Side-chain replacements in a nanobody against a MEKHLA domain-containing protein

The starting design is a 113-residue nanobody, modelled with its CDR2 and CDR3 loops and part of its framework against a MEKHLA domain-containing protein from unclassified Nitrosomonadales. All structures and binding effects here are computed, and none is measured.

Starting nanobody: EVQLVESGGGVVQPGGSLRLSCVASRIDVRLNAMAWYRQTPGNQRDWLATILRSGRTAYADSVKGRFTVSRDNAKNTVYLQMNSLRPEDTALYYCRDLNNDYWGQGTLVTVSS

Target, possibly one domain of the full protein: MTKKTLPLVDEGSLVEAFDACAYPIASHDARSLFNYANPAALSLFKTRLDDMVGVHSSASAPDFAQQDRERLLAEVTQYGYSENYQGIRTAFDGTLFQIHNATVWNIIDESGHYHGQAVVILEHTYL

Co-folded model of the target and the binder:
Amino acid sequence: MTKKTLPLVDEGSLVEAFDACAYPIASHDARSLFNYANPAALSLFKTRLDDMVGVHSSASAPDFAQQDRERLLAEVTQYGYSENYQGIRTAFDGTLFQIHNATVWNIIDESGHYHGQAVVILEHTYL
Amino acid sequence: EVQLVESGGGVVQPGGSLRLSCVASRIDVRLNAMAWYRQTPGNQRDWLATILRSGRTAYADSVKGRFTVSRDNAKNTVYLQMNSLRPEDTALYYCRDLNNDYWGQGTLVTVSS
């Protein structure tokens, strides 16, 4: 992923590609509420889409990782993306996992409007 | 804005039981993911249990089998039933609305012999 911000593309076409991707992909909206997760992400977070949508993304980090999460999201908001991110998150059943490599980026429409952020998790291990 | 008020804390003997209540306003507990946490002085808040929108529940290993989270939609209330309490369960217990990222003020549970 080399772009700092990605324009929105045809939603149907992009969703089909993300759903087929073996890597976990998830996003949240401008209010930090989860609004999408592909099958790999649902498996990683040990949940279903209907239980994940609308949940604030801070729920995916344990208390000790919240400051790190906030710093990452602010960095992505300011610079458009972050690559090679490492951090600890929690699945919905409480299982912790270590992200060894993730890319997070801003979702920007053609008019320049911010719609939230997306992540692809390239490597993780459960703890 | 969201308001969460915990109650039901108190002093209880080891092996005893206690039920905590979290009364919500300005949200519908049926539509949100709601969770319980606890905190001891000098430590992070530890996640204990979640009840999801679907009604599915999850528990931290330390409380699994002893604690049960539930909700009463008519009273807009989430409960934490705590059984077989141990001295290490002594903590300030918080309710959290995971959709709006709101925390209650907490209710103190003391387990002492």

In the binder's framework, Gln44 lies against target Asp63 and Phe64, Arg45 forms a salt bridge with target Asp63, and Trp47 covers target Asp93 and Gly94. CDR2 meets the target around the helical residues Asp50 and Asp51, while CDR3 follows the target from Gly54 to Ala59.

Numbering is sequential along each chain and follows no antibody scheme. Every replacement is in the binder, and each candidate is built from and compared with the best design so far, called the reference.

1. What does Asn99Tyr/Asp101Tyr do to CDR3? Asn99 touches target Gly54 and Val55 and hydrogen-bonds to the Gly54 backbone, while Asp101 rests on target His56 and hydrogen-bonds to Ser58. Predicted binding is far weaker, and no reliable pose emerges. The aromatic rings may be too bulky here, though neither can be blamed alone.

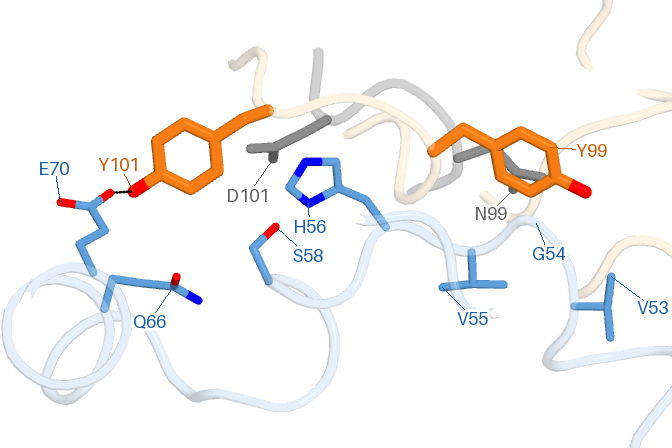
Asn99Tyr/Asp101Tyr near target Gly54, His56 and Ser58, with old side chains gray, new ones orange and target residues blue. Each close-up shows one of several predicted models, with close polar atoms joined by dashes; the description keeps to bonds found in a majority of the models.

2. How does Leu98His fare, where leucine touches target Ala59 and shares a backbone hydrogen bond with target His56? The modelled interface deteriorates. Histidine keeps both interactions, so the contacts do not explain the loss; its more polar ring may suit the alanine methyl group less well.

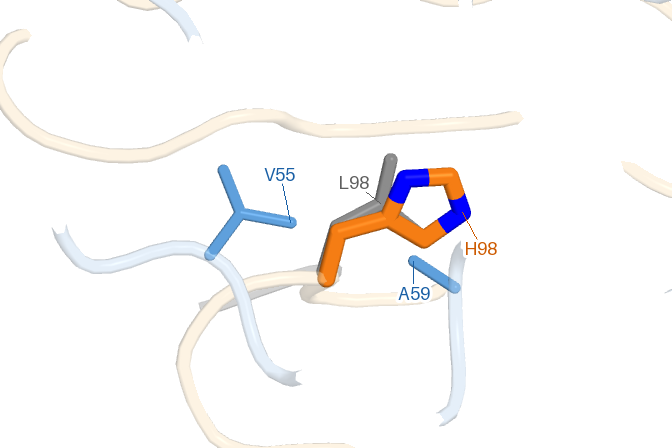
Leu98His beside target Val55 and Ala59.

3. What follows from Ser54His/Leu98Gln, which changes a serine hydrogen-bonded to target Asp51 and the leucine against target Ala59? This candidate is predicted to bind much worse and cannot be placed with confidence. Crowding in CDR2, added polarity in CDR3 or both could be responsible.

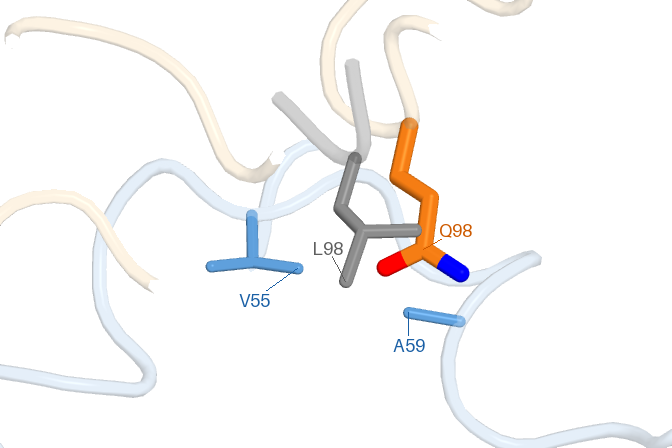
Leu98Gln beside target Val55 and Ala59.

4. What happens when Asn99Ile/Asp101Gly replaces the residues that hydrogen-bond to target Gly54 and Ser58? The modelled interface deteriorates sharply, leaving the pose uncertain. Neither new side chain can hydrogen-bond, and glycine may also loosen the loop.

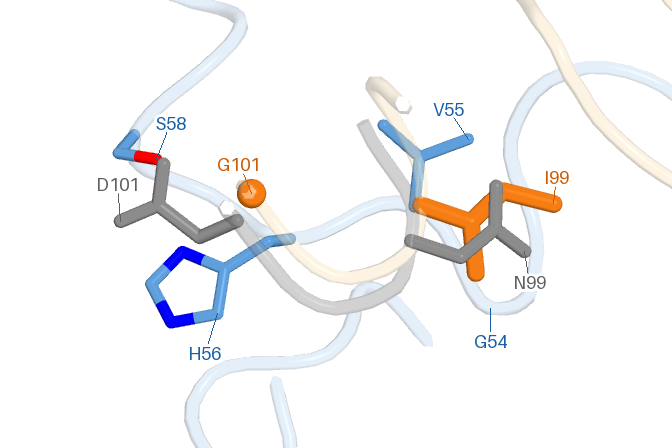
Asn99Ile/Asp101Gly with target Gly54, Val55, His56 and Ser58.

5. How does Asn99Glu/Asp101Leu affect the same pair, facing target Gly54, Val55, His56 and Ser58? Predicted binding is again much weaker, with no dependable pose. Moving the negative charge to position 99 and putting a hydrocarbon at 101 may mismatch this surface, but the effects cannot be separated.

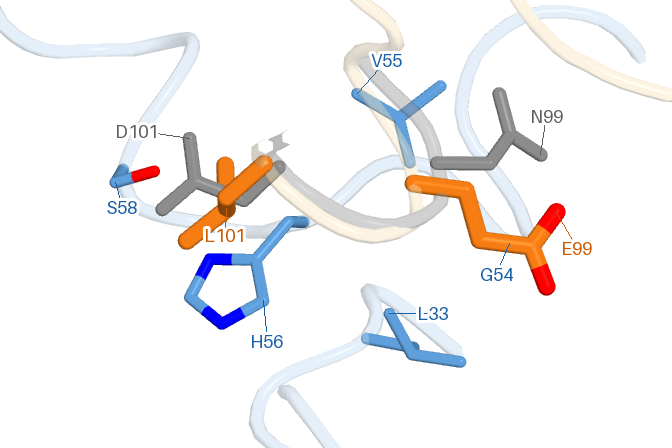
Asn99Glu/Asp101Leu with target Leu33, Gly54, His56 and Ser58.

6. What does Leu98Asn do at the contact with target Ala59? The candidate is predicted to bind far worse, and its placement is unresolved. Asparagine is close to leucine in size but polar, which suggests that this site prefers a nonpolar side chain.

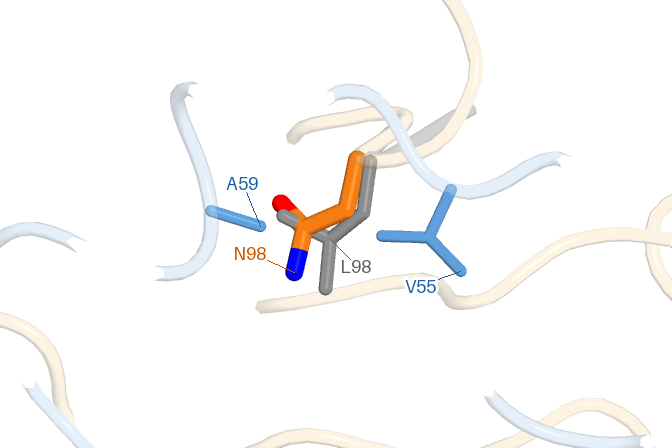
Leu98Asn beside target Val55 and Ala59.

7. How does Asn99Ser fare, shortening the residue that lies against target Gly54 and Val55? Predicted binding is weaker. Serine keeps the hydrogen bond to the target Gly54 backbone but loses the packing, so surface contact probably matters here as well.

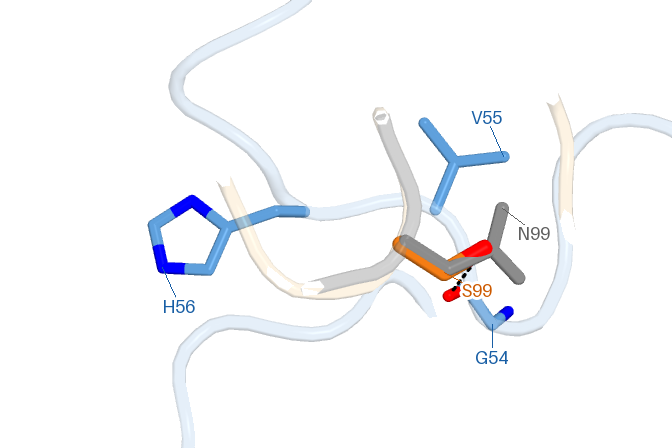
Asn99Ser near target Gly54, Val55 and His56.

8. What does Leu52Val/Arg56Tyr do to CDR2? Leu52 sits against target Asp51 and Phe92; Arg56 forms a salt bridge with target Asp51 and touches the like-charged target Arg48. The modelled interface deteriorates greatly, with no trustworthy pose. A shorter reach at 52 and the missing charge at 56 are both plausible causes.

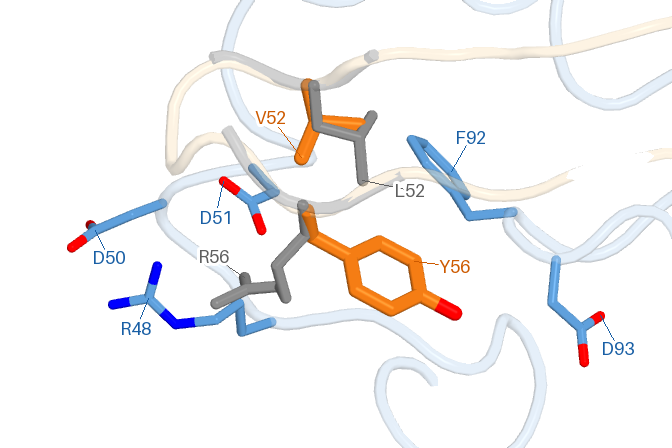
Leu52Val/Arg56Tyr among target Arg48, Asp50, Asp51 and Phe92.

9. What comes of Arg53Lys/Asp101Asn? Arg53 hydrogen-bonds to the backbone of target Asp50, and Asp101 meets target His56 and Ser58. Predicted binding is stronger, and this candidate becomes the reference. Lys53 keeps the backbone bond, while Asn101 stays against target His56 without the bond to Ser58. These contacts do not explain the gain, and neither replacement can take the credit alone.

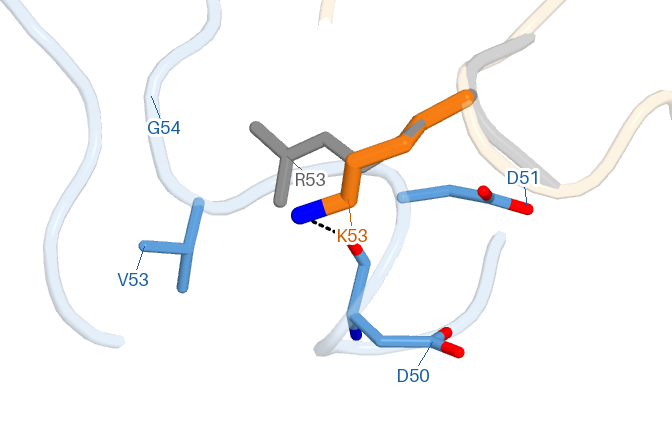
Arg53Lys near target Asp50, Asp51, Val53 and Gly54.

10. How does Leu52Phe fare against target Asp51 and Phe92, the leucine's neighbours? The modelled interface improves, and Phe52 is carried forward. The ring touches the same partners and may fit more fully against the target's aromatic Phe92. That apparently outweighs the loss of the binder's Lys53 bond to target Asp50, its Ser54 backbone bond to target Asp51 and its Ala58 contact with target Asp93.

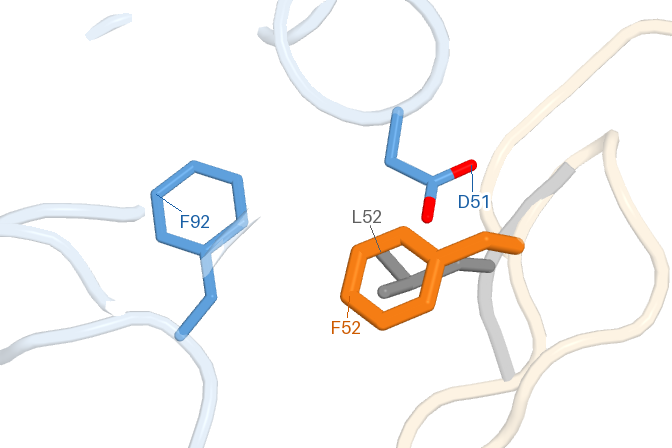
Leu52Phe beside target Asp51 and Phe92.

11. What is the effect of Phe52Leu/Arg56Asn, which changes the ring against target Phe92 and the arginine paired with target Asp51? Predicted binding is far weaker. The contacts lost with Phe52 return, but Asn56 only grazes target Asp51, and binder Arg45 no longer packs against target Asp63. Losing the salt bridge at 56 probably adds to the cost of losing the ring.

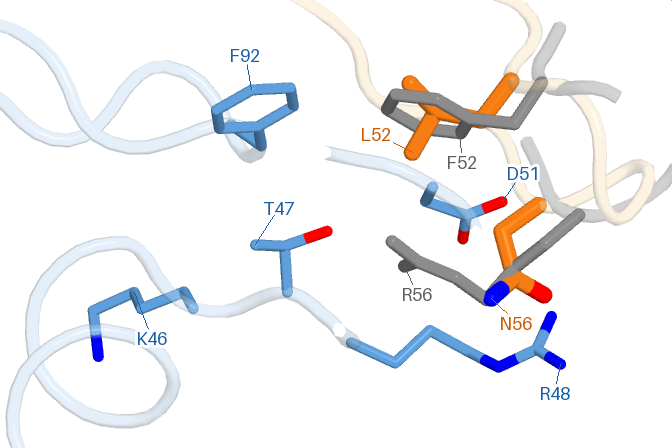
Phe52Leu/Arg56Asn among target Arg48, Asp51 and Phe92.

12. What about Phe52Leu/Leu98Gly, where Phe52 touches target Asp51 and Phe92 and the Leu98 backbone pairs with that of target His56? The candidate is predicted to bind much worse and has no settled pose. Glycine could still form a backbone bond, but its flexibility may unsettle CDR3 while CDR2 gives up its ring.

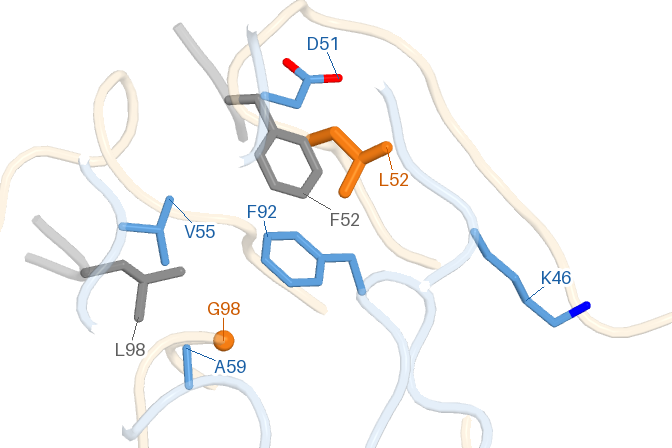
Phe52Leu/Leu98Gly with target Asp51, Val55, Ala59 and Phe92.

13. What does Arg96Gly do, given that the arginine hydrogen-bonds to target Ser58? The modelled interface deteriorates severely. Gly96 makes no lasting contact with the target, and binder Arg45 loses its packing against target Asp63. Arg96 may therefore help seat the whole nanobody as well as supplying a bond.

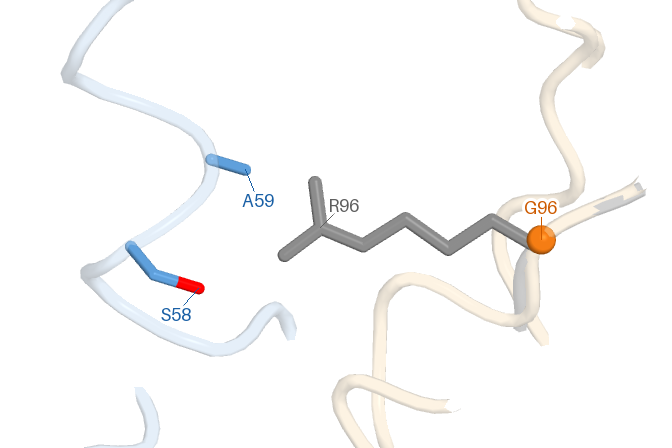
Arg96Gly near target Ser58 and Ala59.

14. How does Ser54Thr/Asn99Leu fare, replacing the hydrogen-bond partners of target Asp51 and Gly54? The candidate is predicted to bind better and becomes the reference. Thr54 keeps a bond to target Asp51 and adds packing against Asp50 and Asp51. Leu99 trades target Gly54 for the hydrophobic target Leu33, and binder Leu98 gains contact with target Val55. Added packing probably helps, though each replacement's share is unknown.

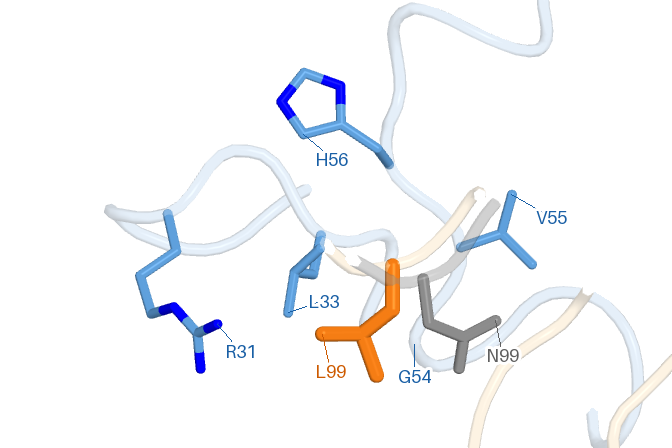
Asn99Leu near target Arg31, Leu33, Gly54 and Val55.

15. What happens with Arg96Phe/Leu99Trp, where Arg96 bonds to target Ser58 and Leu99 touches target Leu33? Predicted binding is much weaker, and the pose is unreliable. Phenylalanine cannot supply the arginine's side-chain hydrogen bond, and tryptophan may be too large for its site.

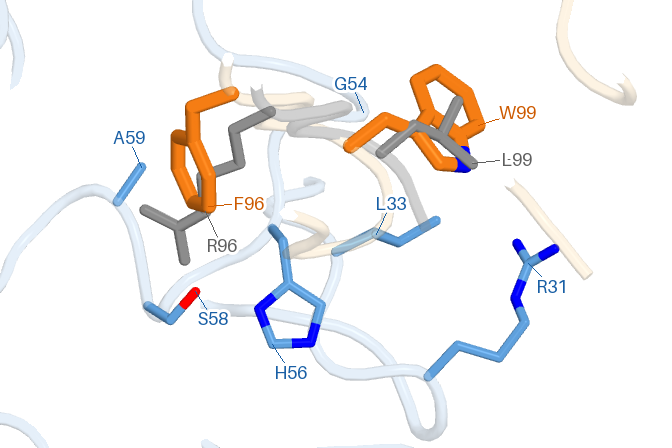
Arg96Phe/Leu99Trp with target Leu33, His56 and Ser58.

16. What does Phe52Leu do on its own at the contact with target Asp51 and Phe92? The modelled interface deteriorates greatly, and no convincing placement remains. Leucine supports a pose in earlier designs, so the replacements made since may have increased the reliance on the ring.

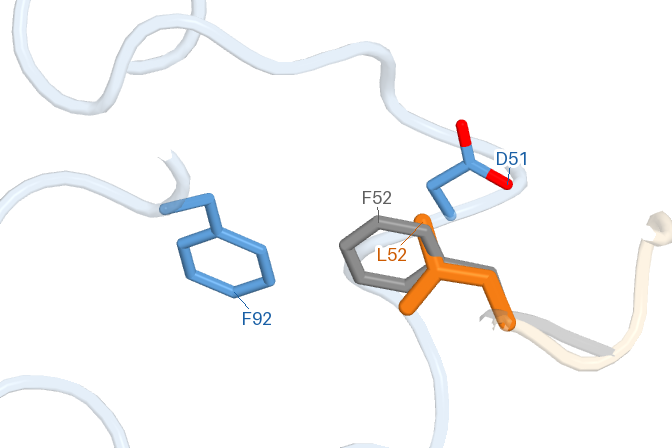
Phe52Leu beside target Asp51 and Phe92.

17. How does Arg56Glu fare, when the arginine lies near target Arg48 and now forms salt bridges with target Asp50 and Asp51? The candidate is predicted to bind far worse, with no secure pose. Repulsion from the aspartates probably outweighs any attraction to target Arg48.

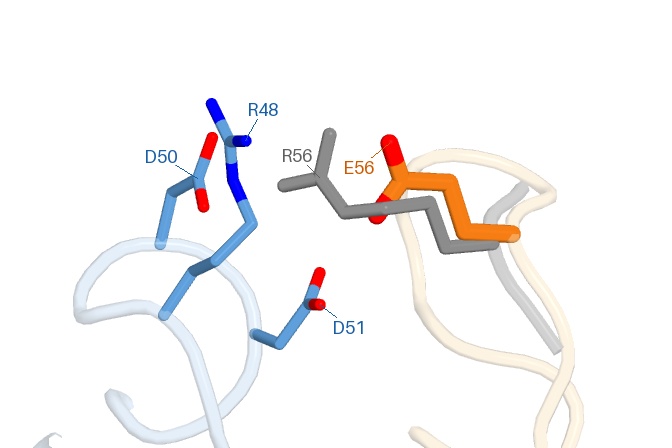
Arg56Glu laid onto the earlier design's pose, with target Arg48, Asp50 and Asp51.

The best design overall is candidate 14, which carries Leu52Phe/Arg53Lys/Ser54Thr/Asn99Leu/Asp101Asn. It is predicted to bind far better than the starting design, and its interface is modelled with confidence.

Final nanobody: EVQLVESGGGVVQPGGSLRLSCVASRIDVRLNAMAWYRQTPGNQRDWLATIFKTGRTAYADSVKGRFTVSRDNAKNTVYLQMNSLRPEDTALYYCRDLLNNYWGQGTLVTVSS

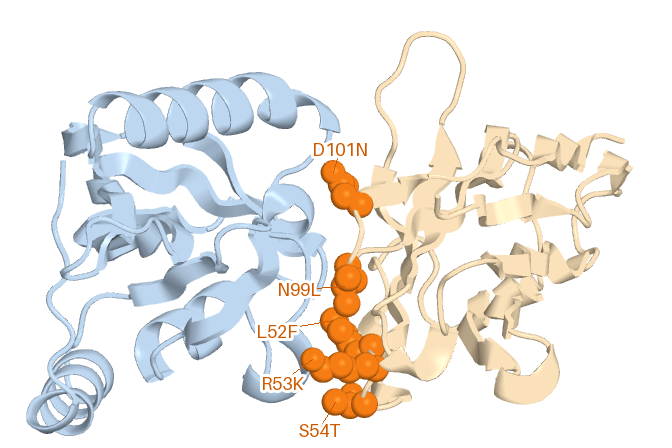
The final complex, with the target pale blue, the binder pale orange and side chains that differ from the start as orange spheres.

In CDR2, the predictions favor an aromatic ring at binder position 52 against target Phe92, and a positively charged arginine at 56 for target Asp50 and Asp51. A small hydroxyl-bearing residue at 54 suits the same acidic patch. Lysine at 53, which bonds to the target Val53 backbone in the final model, is favored only as part of a pair.

In CDR3, they favor arginine at 96 for target Ser58, and leucine at 98 for target Val55 and Ala59, with its backbone paired to target His56. Leucine at 99 reaches target Leu33, and asparagine at 101 meets target His56 and, in the final model, Ser58; both choices rest on paired replacements. Binder Gln44, Arg45 and Trp47 supply the framework contacts but are never varied.

The predictions argue against shrinking position 52, removing the arginine at 56 or 96, putting a polar residue at 98 or using serine at 99. Large aromatics at 99 and glycine, leucine or tyrosine at 101 also look unfavorable, although they appear only alongside other replacements.